# Shaping an antibody interface against HypC

The target is hydrogenase assembly protein HypC: MCLAMPMKIKTIDGKTASCDAGGLTQSVRIDFIEDALPGDYVMVHAGFAIEKMSEKEAKENLELLEEIQNAL

The starting antibody Fv, numbered sequentially along each chain: VH: QVQLVQSGAEVKKPGASVKVSCKASGYLSEYAIDHWVRQAPGQGLEWMGYISPLNGKINYHQNFKDRVTMTRDTSISTAYMELSRLRSDDTAVYYCARLEVDLELNSISGPWGQGTTVTVSS VL: DIVMSQSPSSLSASVGDRVTITCKSSQSLSLVDEGIQFLAWYQQKPGKSPKLLIYWASFRASGVPDRFSGSGSGTDFTLTISSLQPEDFATYYCQQWFRDETFGQGTKLEIK

None of these binders has been made or assayed; the structures and binding effects are all predictions.

## The heavy CDR3 and the light-chain loops

In round 1, heavy V101Y is predicted to weaken binding. This CDR3 valine rests against target F48, whereas the tyrosine variant cannot be placed on HypC with confidence. A plausible inference is that the space beside F48 suits a compact nonpolar side chain better than a large ring. The starting design remains the parent sequence.

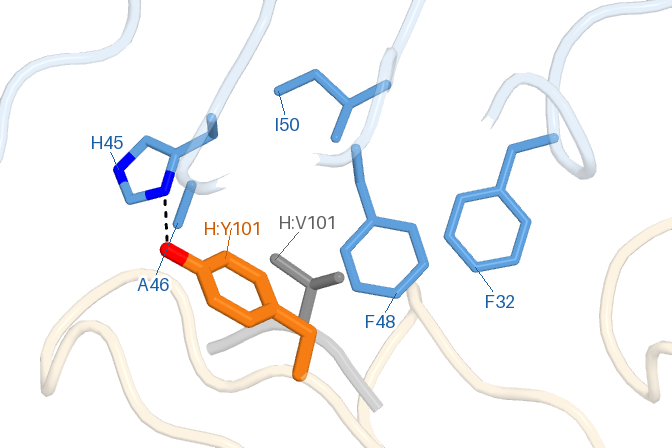
Heavy V101Y, with the old side chain in gray, the new one in orange, and target F32, H45, A46, F48 and I50 in blue. These views use one predicted model apiece and draw its polar contacts as dashes; the discussion ignores those that don't recur across predictions.

Round 2 brings light F59I, which is predicted to strengthen binding and joins the parent sequence. Neither side chain at this CDR2 position holds a steady contact with the target. Nearby, light W56 gains a hydrogen bond to the backbone of target A46, and heavy I33 comes to lie against target F48. The benefit may therefore be indirect, arising from how the loops settle.

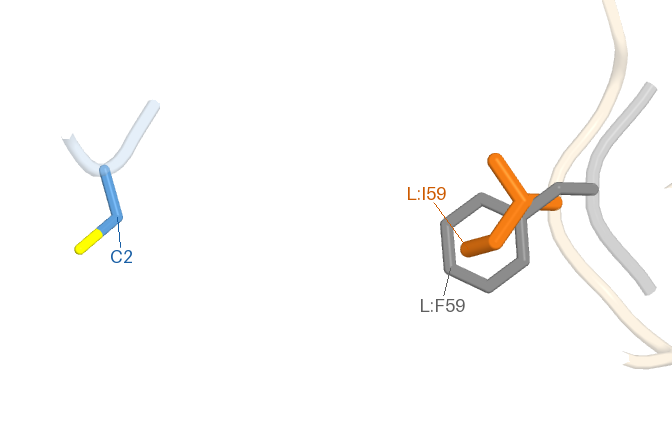
Light F59I, shown with target C2.

Light V32H, in round 3, is predicted to weaken binding greatly. The valine, in CDR1, lies against T25 and Q26 on a target strand; with histidine, no reliable arrangement of the complex emerges. The larger, more polar ring may be hard to accommodate along that strand. The parent sequence keeps valine.

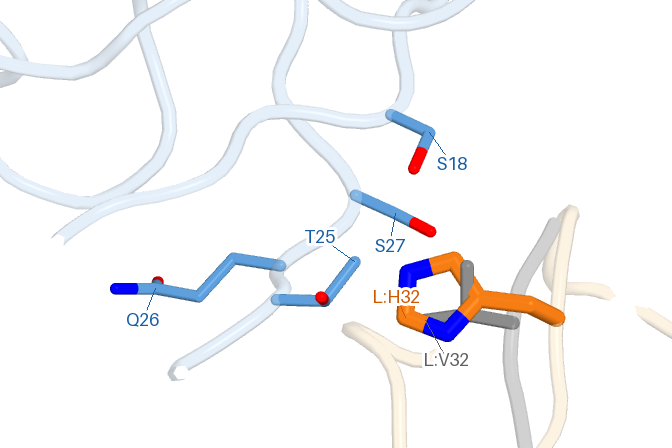
Light V32H laid onto the parent's pose, with target S18, T25, Q26 and S27.

Round 4 tries light W97F, and predicted binding weakens sharply. This CDR3 tryptophan meets target F48 and hydrogen-bonds through its backbone to target R29. Phenylalanine has the same backbone and is also aromatic, yet the variant's placement is too uncertain to show what changes. Chemical resemblance alone does not make a substitution safe, and the mutation is dropped.

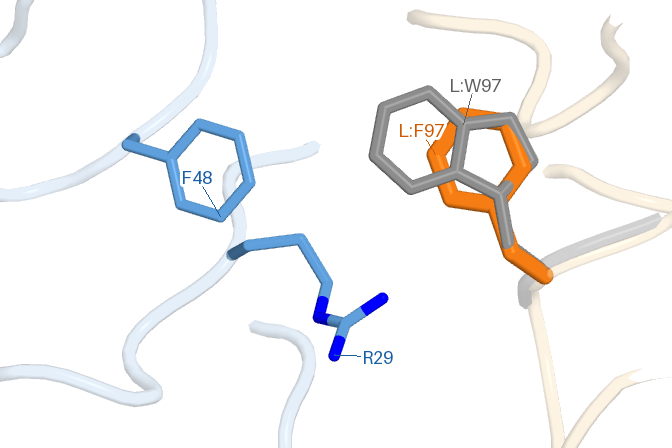
Light W97F laid onto the parent's pose, with target R29 and F48.

With heavy N106D in round 5, predicted binding is essentially unchanged. The CDR3 asparagine sits against target H45 and A46, hydrogen-bonding to H45 and the A46 backbone. Aspartate keeps the H45 bond and touches target C2 but loses the A46 bond, consistent with giving up the amide's hydrogen-bond donor. Elsewhere, heavy V101 gains contact with target F32, while heavy I33, L54 and N55 lose contacts with target F48, F32 and D31, respectively. Asparagine stays.

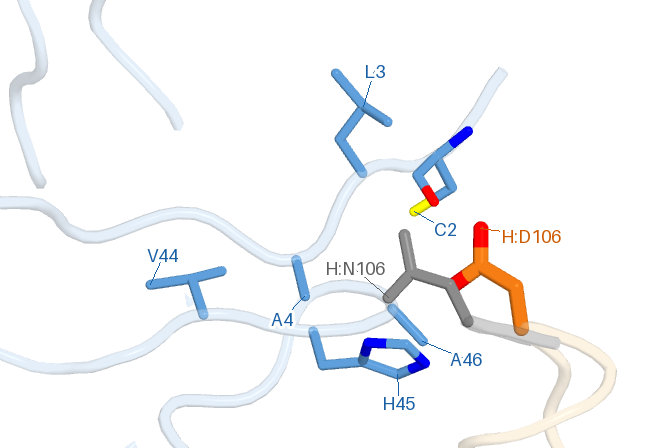
Heavy N106D, with target C2, L3, H45 and A46.

Round 6 pairs light V32S with light W97L, and together they are predicted to strengthen binding. Serine only grazes target T25 and S27, giving up valine's fit against T25 and Q26. Leucine preserves the backbone hydrogen bond to target R29 but no longer meets target F48. Light E101 gains a salt bridge to R29, while light W56 loses its packing against target A46 and G47, and light F98 its backbone bond to target T16.

The smaller side chains may allow a fit that favors the new charge pair, but neither mutation can be credited alone. Both enter the parent sequence.

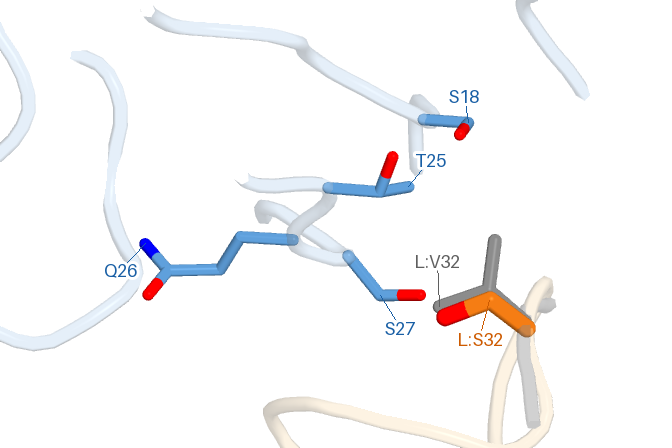
Light V32S, with target S18, T25, Q26 and S27.

In round 7, light F38R and light E101D together are predicted to weaken binding severely. In the parent, the CDR1 phenylalanine covers target T16, S27, V28 and R29, and the CDR3 glutamate pairs with R29. The variant has no dependable pose. Arginine would replace a flat nonpolar surface with a positive charge near target R29, and the shorter aspartate might struggle to reach its partner. Either could be responsible, and neither is kept.

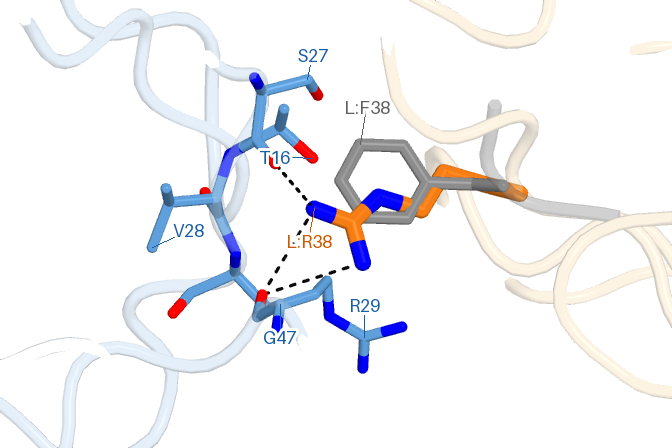
Light F38R, with target T16, S27, V28, R29 and G47.

## Around target F32 and D13

Heavy S52V is predicted to strengthen binding in round 8. The CDR2 serine only brushes target F32, whereas valine sits against its ring, plausibly covering nonpolar surface that a small polar residue leaves exposed. The light chain gains contacts too: the backbones of S32 and R99 hydrogen-bond to target S27 and K15, respectively, and light E101 settles against K15. The valine is carried forward.

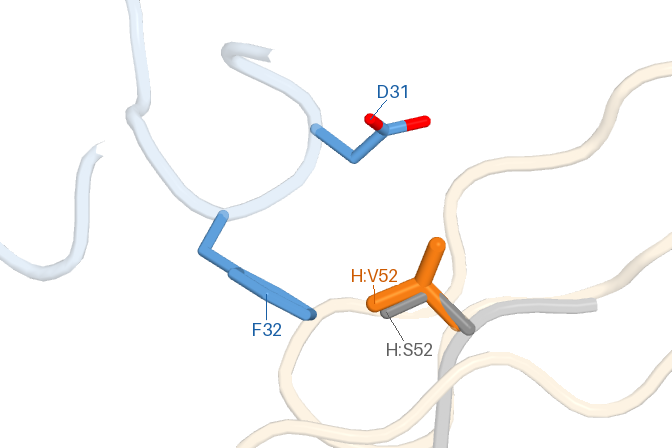
Heavy S52V, with target D31 and F32.

Round 9, heavy A32I, makes little difference to predicted binding. Alanine and isoleucine at this CDR1 position both make only glancing contact with target F32. Extra nonpolar bulk near an aromatic ring seems to offer little unless it actually fits against the ring. The parent sequence retains alanine.

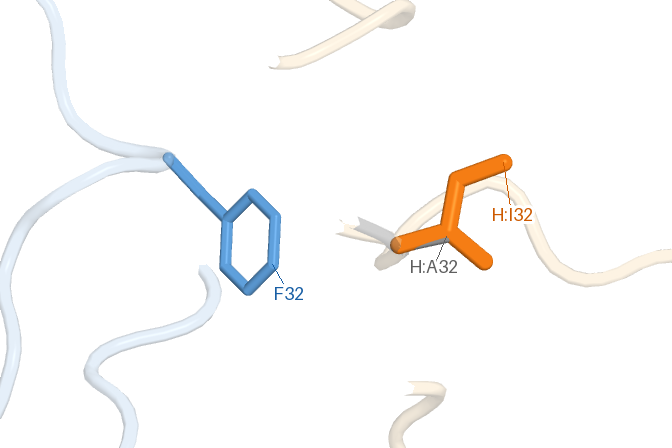
Heavy A32I, shown with target F32.

Light R99K follows in round 10, leaving predicted binding about level. Both residues form a salt bridge from CDR3 to target D13, although the backbone hydrogen bond to target K15 is absent with lysine. Either positive side chain appears able to serve this acidic partner. Arginine remains in place.

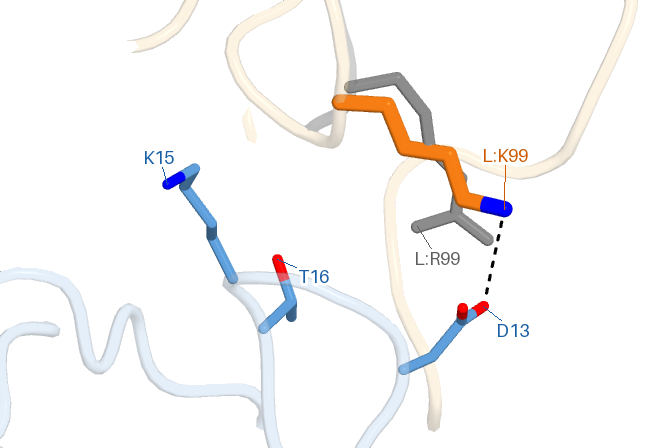
Light R99K, with target D13, K15 and T16.

In round 11, heavy V52F is predicted to weaken binding. Phenylalanine keeps valine's contact with target F32 and adds target D31, but its neighbors lose ground: heavy I33, Y50 and L54 no longer rest against target D31, K15 and F32, respectively. Read alongside serine, this suggests a preferred size, large enough to reach F32 and small enough to leave the surrounding residues seated. Valine is retained.

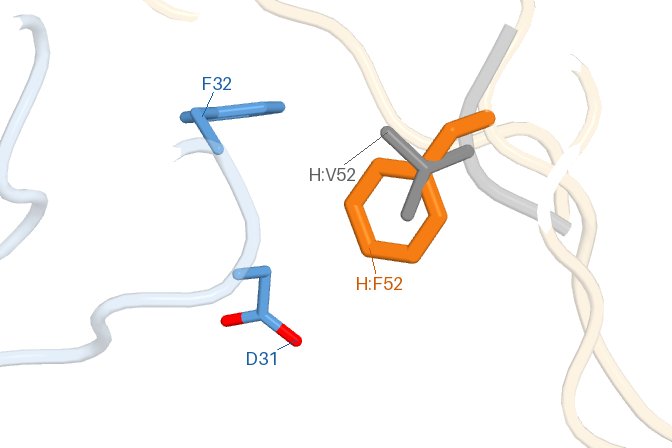
Heavy V52F, with target D31 and F32.

## The heavy CDR2 and light CDR1 and CDR3

Round 12 combines heavy N55H and light L31S, with no appreciable change in predicted binding. The heavy CDR2 position trades a hydrogen bond to the target D31 backbone for packing against target F32 and E34. In light CDR1, serine gives up leucine's contacts with target D13, T16, A17 and S18, keeps the backbone bond to target S27, and also bonds to S27 through its hydroxyl.

New hydrogen bonds link heavy Y50, light S32 and light F98 to target R29, T25 and T16, respectively, while heavy Y50, L54 and K57 lose contacts with target K15, F32 and I33. Gains and losses may cancel, but the separate effects of the mutations are unknown. Neither is adopted.

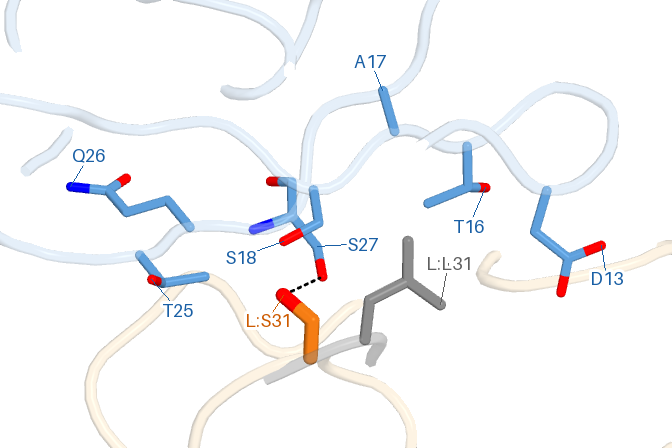
Light L31S, with target D13, T16, A17, S18 and S27.

For heavy N59S, in round 13, predicted binding again holds steady. This CDR2 asparagine only skims target K15, and the shorter serine has no lasting target contact. Losing so marginal an interaction appears to cost little. The parent sequence stays as it is.

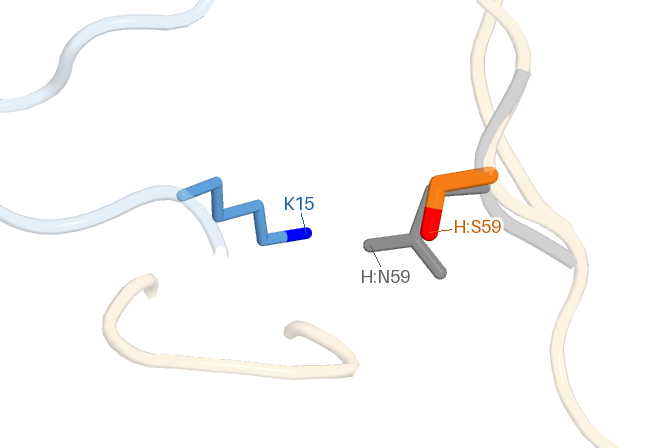
Heavy N59S, shown with target K15.

Light L97D, the mutation in round 14, is predicted to weaken binding greatly. Aspartate keeps leucine's backbone bond to target R29 and adds salt bridges to target K15 and R29. Light L31 gains packing on target S27, and light D100 a backbone bond to K15. However, light S30 loses its hydrogen bond to S27, light L31 leaves target D13, and heavy L54 leaves target F32.

These contacts do not readily explain so large a drop. Stripping water from the carboxylate may cost more than the salt bridges return, although that cannot account for the earlier result with phenylalanine. Leucine stays.

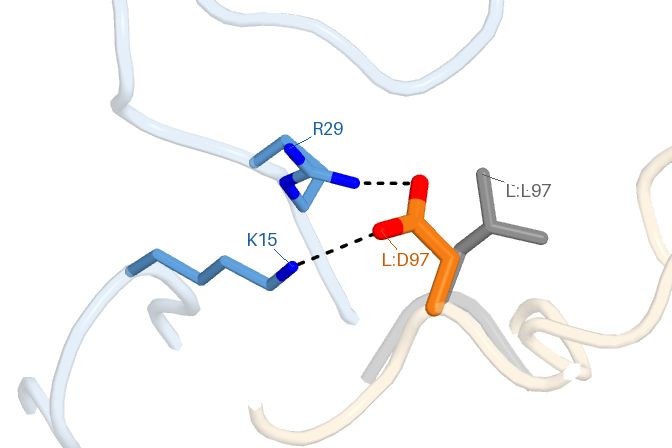
Light L97D, with target K15 and R29.

In round 15, heavy K57R leaves predicted binding much the same. The CDR2 lysine hydrogen-bonds to the backbones of target D31 and I33. Arginine keeps those bonds, reaches the target I30 backbone and lies against D31, while light S32 loses its backbone bond to target S27. Both side chains are good donors for backbone carbonyls, and the wider reach brings no evident advantage. Lysine is kept.

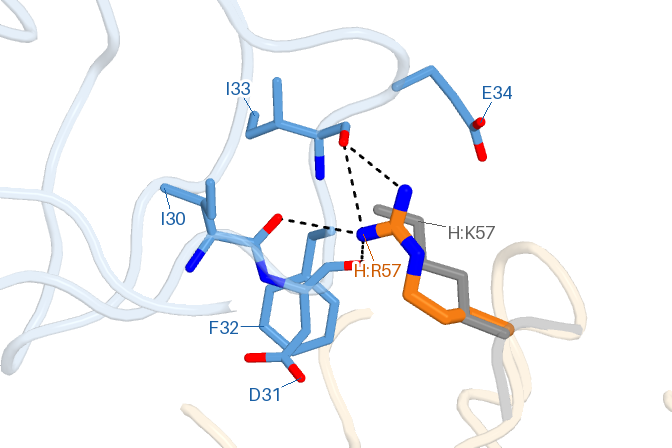
Heavy K57R, with target I30, D31, F32, I33 and E34.

## What HypC wants from a binder

The best design in the series carries heavy S52V with light V32S, F59I and W97L. Its interface is confidently modelled, and it is predicted to bind far more strongly than the starting design.

Its sequence: VH: QVQLVQSGAEVKKPGASVKVSCKASGYLSEYAIDHWVRQAPGQGLEWMGYIVPLNGKINYHQNFKDRVTMTRDTSISTAYMELSRLRSDDTAVYYCARLEVDLELNSISGPWGQGTTVTVSS VL: DIVMSQSPSSLSASVGDRVTITCKSSQSLSLSDEGIQFLAWYQQKPGKSPKLLIYWASIRASGVPDRFSGSGSGTDFTLTISSLQPEDFATYYCQQLFRDETFGQGTKLEIK

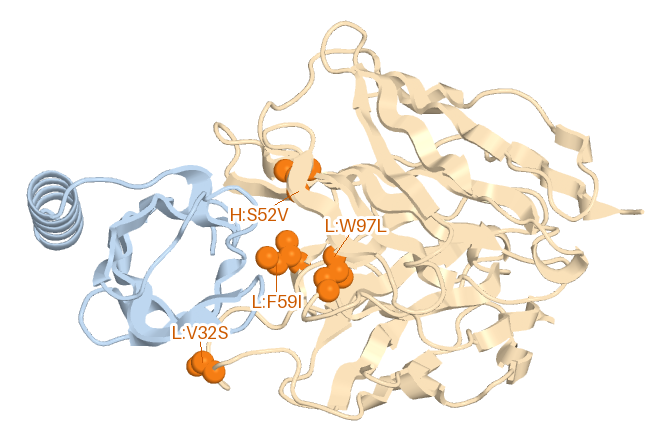
The whole final complex, with HypC in pale blue, the binder in pale orange, and side chains that differ from the start as orange spheres.

The predictions favor closely fitted nonpolar cover over target F32, F48 and I50, supplied by heavy Y31, I33, V52, L54, V101, L103 and I108, together with light W56. Valine is the preferred residue of those tried at heavy 52 and 101. Isoleucine is favored over phenylalanine at light 59, where it touches target M1 in the final model.

Along the target strands, they favor keeping light F38 across T16 and S27 to R29, with light S32 and L97 as a pair. Charges are complementary: light E101 meets target K15 and R29, and either arginine or lysine at light 99 meets target D13. Heavy 57 likewise accepts either basic residue against the backbone around target D31, and heavy 106 accepts asparagine or aspartate beside target H45.

The predictions disfavor tyrosine at heavy 101, phenylalanine at heavy 52, histidine at light 32, phenylalanine or aspartate at light 97, and light F38R combined with E101D. Overall, they favor side chains that fit alongside their neighbors, since an added contact, even a salt bridge, can come with a poorer interface as a whole.